# Tuning a nanobody against a Paenibacillus cupin

The target is a cupin type-2 domain-containing protein from Paenibacillus.

Target sequence: MKIYRLKPEDRRSITAYGSEGAEITPILRSTTACHVAQLKLSAGGSVGLHPAVGEQVFLVLEGEGWVEGETDERVVVRSGEAAYWTNGENHQSGSDKGLTALLIEGEELIIRLSLEWSDS

Starting nanobody, numbered sequentially along the chain: EVQLVESGGGLVQPGGSLRLSCAASGFTFSLYFMSWVRQAPGKGLEWIGRIFTGGSTDYNPSLKSLVTISRDNSKNTLYLQMNSLRAEDTATYYCAREAIFLGPGLDIWGQGTTVTVSS

Folding the sequences together gives this model.
Amino acid sequence: MKIYRLKPEDRRSITAYGSEGAEITPILRSTTACHVAQLKLSAGGSVGLHPAVGEQVFLVLEGEGWVEGETDERVVVRSGEAAYWTNGENHQSGSDKGLTALLIEGEELIIRLSLEWSDS
Amino acid sequence: EVQLVESGGGLVQPGGSLRLSCAASGFTFSLYFMSWVRQAPGKGLEWIGRIFTGGSTDYNPSLKSLVTISRDNSKNTLYLQMNSLRAEDTATYYCAREAIFLGPGLDIWGQGTTVTVSS
Repeated sequence: MKIYRLKPEDRRSITAYGSEGAEITPILRSTTACHVAQLKLSAGGSVGLHPAVGEQVFLVLEGEGWVEGETDERVVVRSGEAAYWTNGENHQSGSDKGLTALLIEGEELIIRLSLEWSDS
Repeated sequence: EVQLVESGGGLVQPGGSLRLSCAASGFTFSLYFMSWVRQAPGKGLEWIGRIFTGGSTDYNPSLKSLVTISRDNSKNTLYLQMNSLRAEDTATYYCAREAIFLGPGLDIWGQGTTVTVSS
């Protein structure tokens, strides 16, 4: 499992088209079709332990929770942080107070965010 | 309606080869990961492998040397190539659609095609 974060230093200004005060942060690229969905966890909610099919990203949009990968290290994740799981990795997630996350699943995901943590 | 229809099963001699086909309809085939599964007479289900939308594959380690999974997204067709067949490869072979998100799960199954490996 890896944890990535949206960081201010990764933002790029948009100056084309007369744009002002606009910044973009690339999150990932996919070389193939990918699936994108929103996950909502109610307070005390969880997604139980299971292996990933394809590479998976769990990007917290709102709230706070925890994620675990193959090593059972529980990591707290907040808005703007993303968990990454490789194909076949056993993983689970949950939230005491609730969260909303963007899920991305694909054959190959090229992460563009800064690495914060790895279970290496 | 969502359908998967396998074909190409039959009688084959030991050491022979066989190619199974699976025709998909009623959904956007190119957006789904797909699997092959088999069941020998009186045995449980045995997962053969999966193919991703871009053509990468995962195989059951015990079958990896015997099988090749491929797909043609333009024809909505999944394939299973089997080589060096043995009597123990006698089974009903199913194609199945992988569920989107939440790990391994096969939500749509074909009726299966029977392969018999015998002299």

All structures and binding effects here are computed predictions, not measurements.

## Design 1: G54Y

The starting nanobody is the current lead, and its Gly54, in CDR2, makes a backbone hydrogen bond to target Glu107. With G54Y on the binder, predicted binding is sharply down. No reliable bound arrangement emerges. Tyrosine may be too bulky here, or the loop may need a backbone shape that glycine adopts most easily.

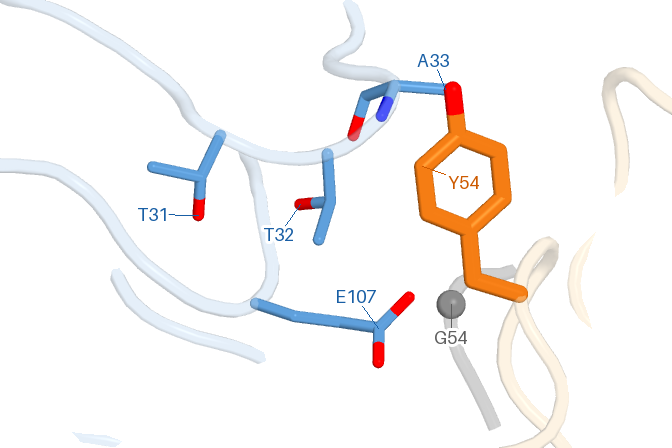
G54Y near target Thr31, Thr32, Ala33 and Glu107, with the old side chain in gray, the new one in orange and target residues in blue. In every panel, a dashed line is a polar contact in that particular model; the description keeps to bonds found in a majority of the models.

## Design 2: F101G

Binder Phe101, in CDR3, lies across target strand residues His35, Val36, Ala37, Leu103, Ile104 and Glu105, and its backbone hydrogen-bonds to Glu105. The prediction is that F101G likely disfavors complex formation.

Glycine only grazes His35 and Glu105. Binder Thr53 gains a hydrogen bond to the backbone of target Ala33, and binder Leu102 settles against target Leu103, but these apparently cannot replace the broad surface of the ring.

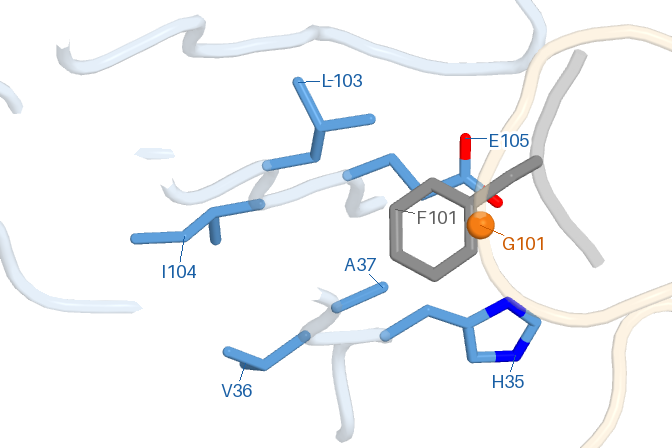
F101G beside target residues His35 to Ala37 and Leu103 to Glu105.

## Design 3: L102F

Next along CDR3, Leu102 makes only faint contact with target Val47, His50 and Glu105. Given L102F, predicted binding stays about level, and the current lead is kept.

The new ring rests against target Val47, His50 and Leu103, and binder Thr53 bonds to the backbone of target Ala33. However, binder Pro104 leaves target Pro51 and Val53, so gains and losses may cancel.

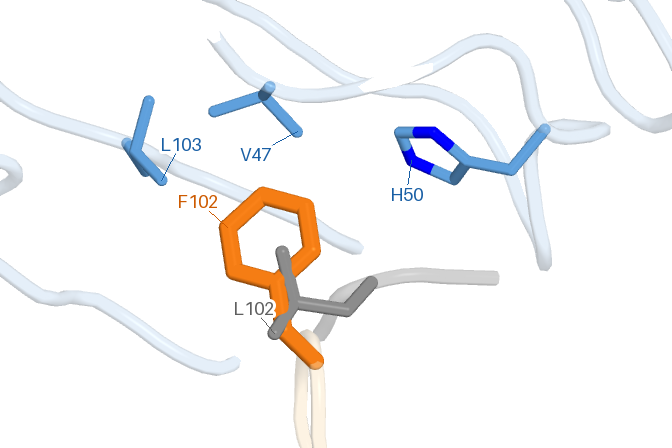
L102F with target Val47, His50 and Leu103.

## Design 4: F33L

Binder Phe33, in CDR1, sits against target His35, Val53, Glu105 and Gly106. If F33L is applied, binding is expected to go down steeply. The variant cannot be placed on the target with confidence. Leucine is still hydrophobic, which suggests that the ring's reach or flat shape also matters.

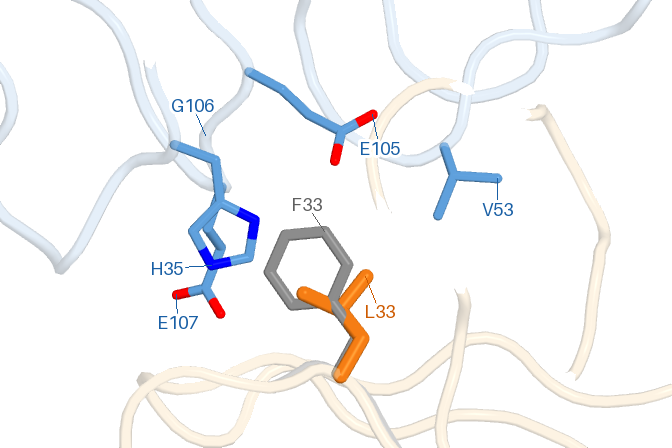
F33L among target His35, Val53, Glu105, Gly106 and Glu107.

## Design 5: F33Y

This change adds a hydroxyl to the same ring, between target His35, Val53, Glu105 and Gly106. Introducing F33Y is predicted to lower binding. The bound structure is uncertain, so contacts cannot explain the result. One possibility is that the hydroxyl finds neither room nor a hydrogen-bonding partner.

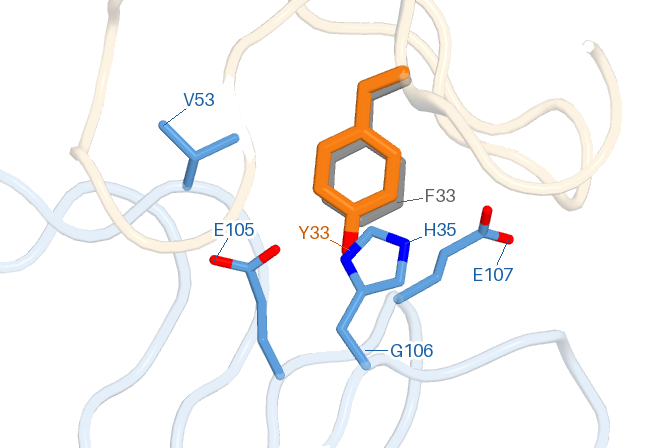
F33Y with target His35, Val53 and Glu105 to Glu107.

## Design 6: D58Y

Binder Asp58, in CDR2, hydrogen-bonds to Asn87 in a target loop. Modelled binding by the D58Y variant trails that of the current lead by a wide margin, with no trustworthy complex to inspect. A short carboxylate is a natural partner for asparagine, and the much longer tyrosine probably cannot reproduce that geometry.

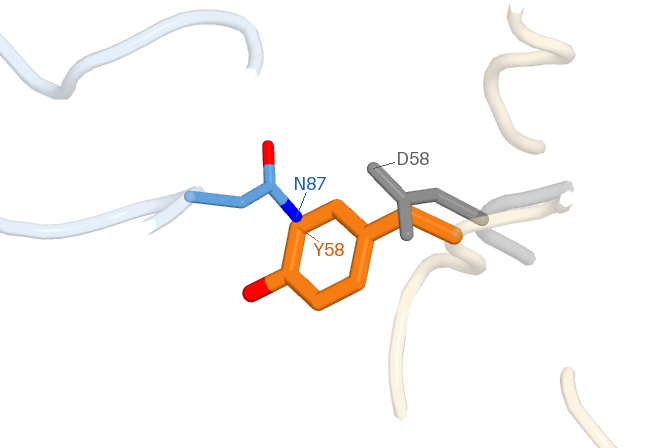
D58Y next to target Asn87.

## Design 7: G54S

Serine adds a small polar side chain at binder Gly54, whose backbone bonds to target Glu107. With G54S on the binder, computed binding is down against the current lead, and the nanobody's placement becomes doubtful. A penalty for so small an addition points to very tight space or a backbone shape suited to glycine.

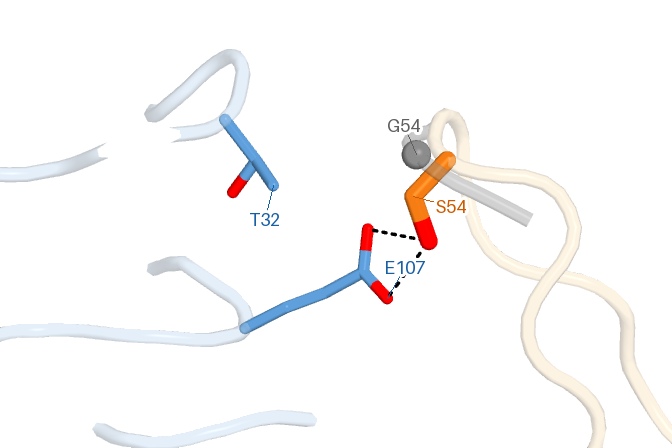
G54S near target Thr32 and Glu107.

## Design 8: F52M

Binder Phe52, in CDR2, leans on the target's loop residues Val53, Gly54 and Glu107. F52M is predicted to strongly disfavor complex formation. No dependable binding mode is found. A flat ring can lie closely over the exposed backbone of a glycine, a fit that flexible methionine may fail to match.

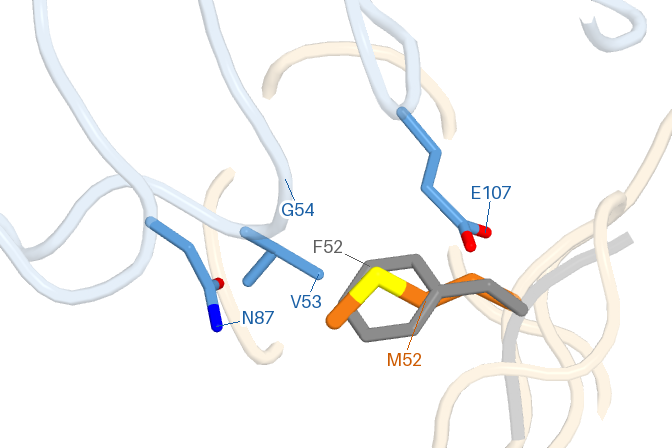
F52M with target Val53, Gly54, Asn87 and Glu107.

## Design 9: R50W

Binder Arg50, also in CDR2, rests against target Val53. Given R50W, predicted binding drops heavily. The complex is too uncertain to yield new contacts. Arginine is slender and flexible, so a wide, rigid indole may crowd Val53 or the neighboring binder side chains.

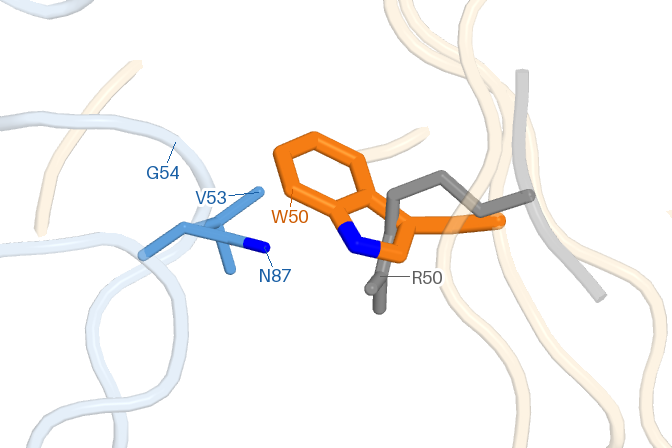
R50W near target Val53, Gly54 and Asn87.

## Design 10: I100Q

In CDR3, binder Ile100 contacts target His35. If I100Q is applied, binding is expected to go down. Glutamine still meets His35, and binder Leu102 gains contact with target Val47, so the contacts alone do not explain the decline. A compact nonpolar residue may suit this spot better than a flexible amide.

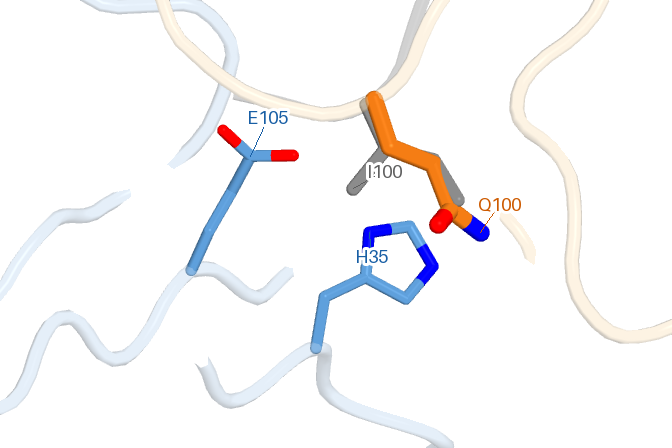
I100Q beside target His35 and Glu105.

## Design 11: G103R

Binder Gly103, in CDR3, just brushes target His50, Pro51 and Val53. Introducing G103R is predicted to leave binding roughly intact, and the change is not carried forward.

Arginine finds no lasting partner on the target, which may be why its bulk is tolerated. As with L102F, binder Thr53 gains a bond to the backbone of target Ala33, while binder Pro104 loses target Pro51 and Val53.

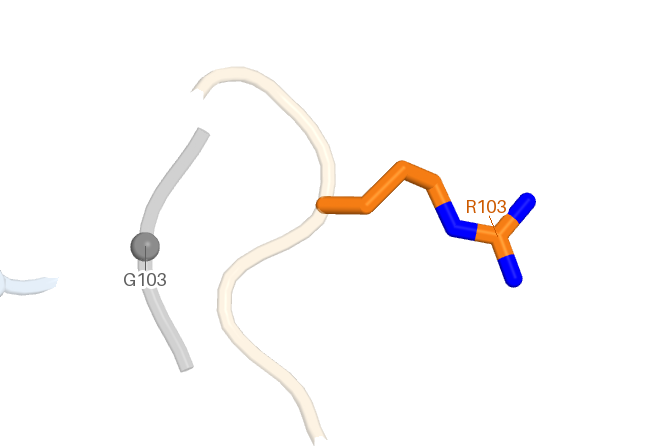
G103R, with the old binder laid onto the new pose and no target residue close enough to draw.

## Design 12: G54R

This change puts a positive charge at binder Gly54, a backbone partner of the negatively charged target Glu107. Predicted binding by the G54R variant falls far behind that of the current lead. No convincing complex forms in the model. Any attraction to the glutamate seems unable to offset the loss of glycine's small size or backbone freedom.

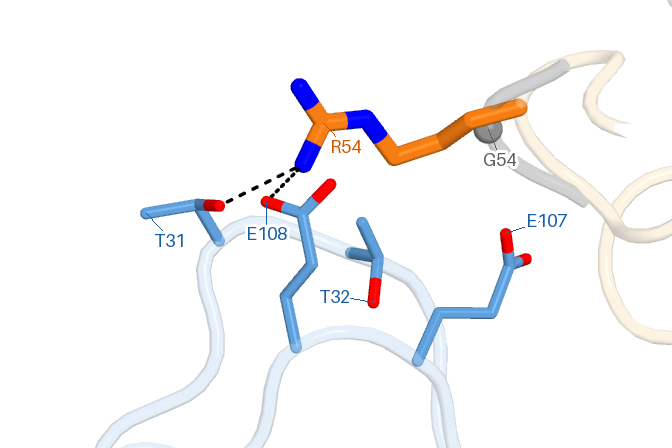
G54R with target Thr31, Thr32, Glu107 and Glu108.

## Design 13: F52I

Isoleucine replaces the binder's Phe52 ring, which covers target Val53, Gly54 and Glu107. With F52I on the binder, predicted binding is far down, and the binding mode is unresolved. Both flexible and branched hydrophobic replacements fare badly here, suggesting that aromatic shape counts for more than greasiness alone.

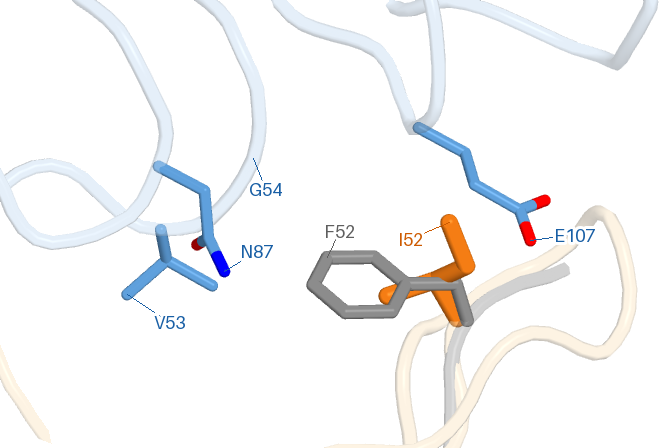
The F52I variant laid onto the earlier design's pose, with target Val53, Gly54, Asn87 and Glu107.

## Design 14: G54N

Asparagine often stands in for glycine in tight turns, and here it replaces binder Gly54, which bonds to target Glu107. By prediction, G54N likely disfavors complex formation to a large degree, leaving no credible bound structure. Serine, the smallest replacement, costs the least, so crowding is probably at least part of the problem.

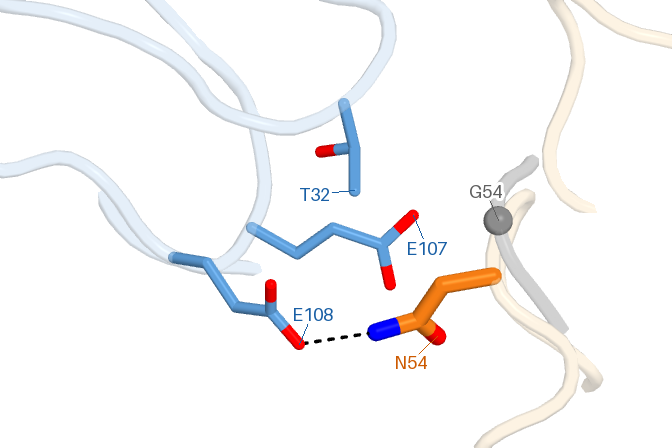
G54N near target Thr32, Glu107 and Glu108.

## Design 15: R50Q

Glutamine is shorter than binder Arg50, which touches target Val53, and carries no charge. Given R50Q, modelled binding drops sharply. The nanobody has no well-defined position on the target. Since tryptophan also does poorly, arginine's length, its charge or both may be needed, although the Val53 contact does not reveal which.

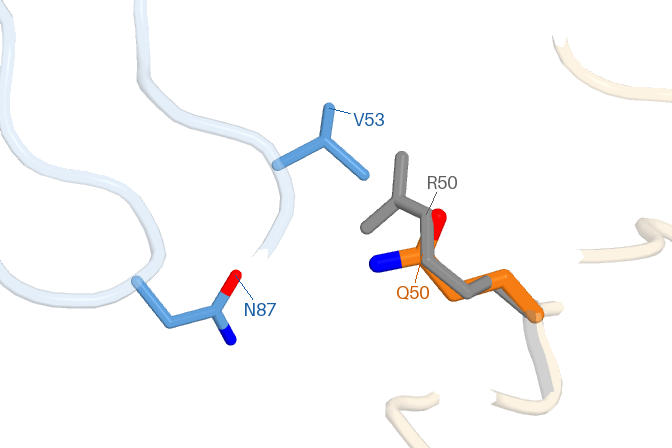
The R50Q variant laid onto the earlier design's pose, with target Val53 and Asn87.

## Design 16: I100R

Binder Ile100 lies against target His35, with target Glu105 nearby. If I100R is applied, binding is predicted to go down.

Arginine contacts both residues and forms a salt bridge with Glu105, and binder Thr53 bonds to the backbone of target Ala33. Meanwhile, binder Phe33 loses its contacts with His35 and Glu105. The salt bridge may not repay that lost packing and the cost of stripping water from the charges.

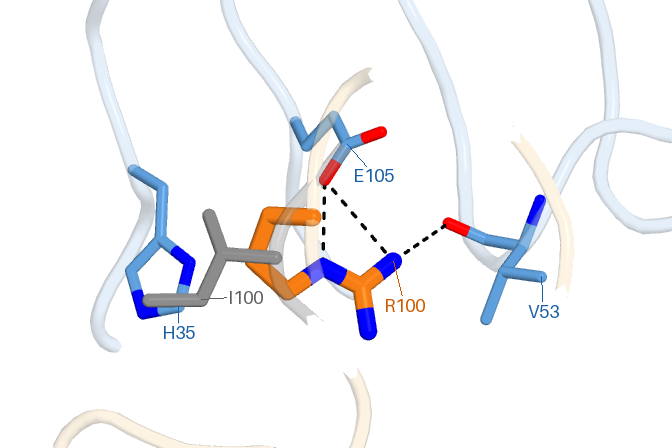
I100R with target His35, Val53 and Glu105.

## Design 17: I100P

Proline now takes the place of binder Ile100 against target His35. Introducing I100P is predicted to raise binding, and this design becomes the current lead.

Pro100 keeps the His35 contact, and binder Tyr32 takes over from binder Phe33 against that histidine. Binder Thr53 gains hydrogen bonds to target Thr32 and the backbone of target Ala33, though the latter also appears in designs that do not improve. Proline may help by stiffening CDR3 in a suitable shape while staying compact and nonpolar.

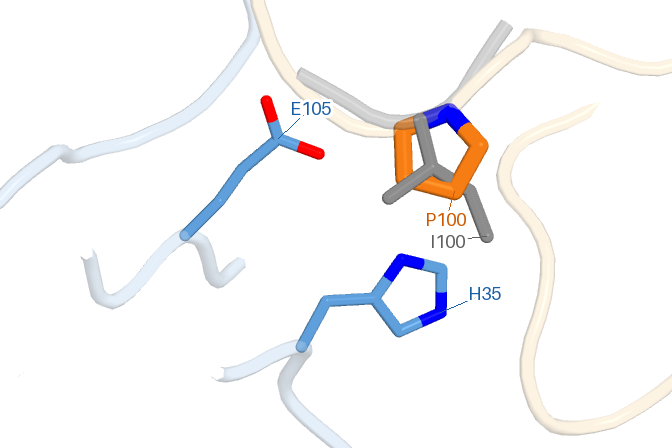
I100P beside target His35 and Glu105.

## Design 18: E98I

In the current lead, CDR3 residue Glu98 only skims target Val53. Predicted binding by the E98I variant surpasses that of the current lead, so E98I is carried forward alongside I100P.

Ile98 packs against Val53, and binder Phe33 gains contact with target Glu107, while binder Thr53 gives up its bond to target Ala33. The likely benefit is that a nonpolar valine now faces a hydrocarbon instead of a carboxylate that prefers water.

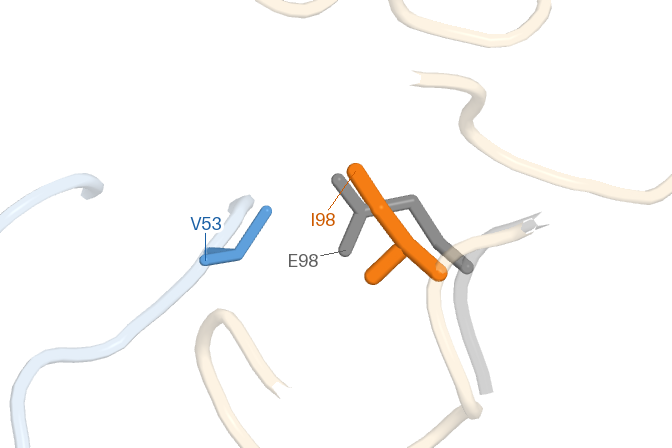
E98I next to target Val53.

## Design 19: F33R

Binder Phe33 now contacts target Val53, Glu105, Gly106 and Glu107. With F33R on the binder, predicted binding is down, and the current lead stands.

Arginine stays against Val53 and Glu105, hydrogen-bonding to the first's backbone and forming a salt bridge with the second. Binder Thr53 gains packing and hydrogen bonds with target Glu107, but binder Ser56 loses its bonds to that glutamate, and binder Phe52 leaves target Gly54. Losing the ring and disturbing CDR2 probably outweigh the new polar contacts.

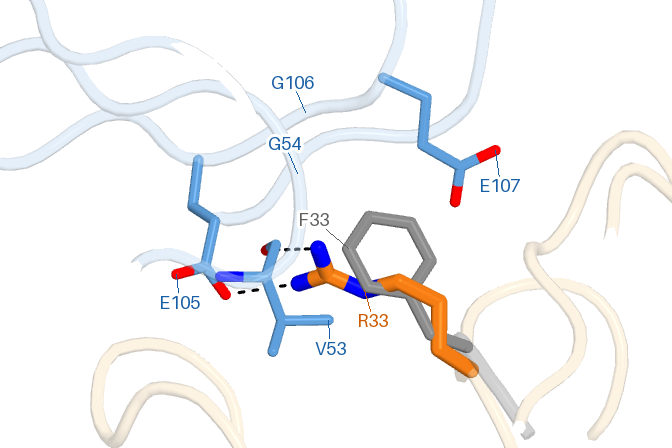
F33R among target Val53, Gly54, Glu105, Gly106 and Glu107.

## What this target wants from a binder

The best design overall is E98I/I100P, with a confidently modelled interface and predicted binding far better than that of the starting nanobody.

Final sequence: EVQLVESGGGLVQPGGSLRLSCAASGFTFSLYFMSWVRQAPGKGLEWIGRIFTGGSTDYNPSLKSLVTISRDNSKNTLYLQMNSLRAEDTATYYCARIAPFLGPGLDIWGQGTTVTVSS

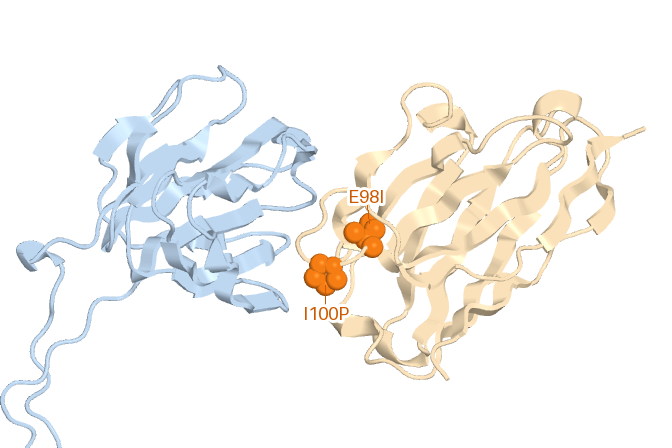
The whole final complex, with the target in pale blue, the binder in pale orange and the E98I/I100P side chains as orange spheres.

The predictions favor an interface built on three binder phenylalanines. Phe101 spans the target strands around His35 and Leu103 to Glu105, Phe33 sits between target Val53 and Glu105 to Glu107, and Phe52 covers target Val53, Gly54 and Glu107. Nonpolar CDR3 residues complete the fit, with Ile98 against target Val53 and Pro100 against target His35.

In CDR2, the predictions favor keeping Gly54 for its fit beside target Glu107, Arg50 against target Val53, and Asp58 bonded to target Asn87. Binder Leu31, Thr53 and Ser56 hydrogen-bond to target His35, Thr32 and Glu107 respectively, though no change tests them directly. Binder positions 102 and 103 look more forgiving, each accepting a larger residue without clear gain.

The predictions argue against adding a side chain at binder position 54, replacing the three rings, or putting long polar residues at position 100. They also give no reward for pairing arginines with the target's glutamates: both designs that gain a salt bridge to Glu105 lose other contacts and are predicted to bind less well.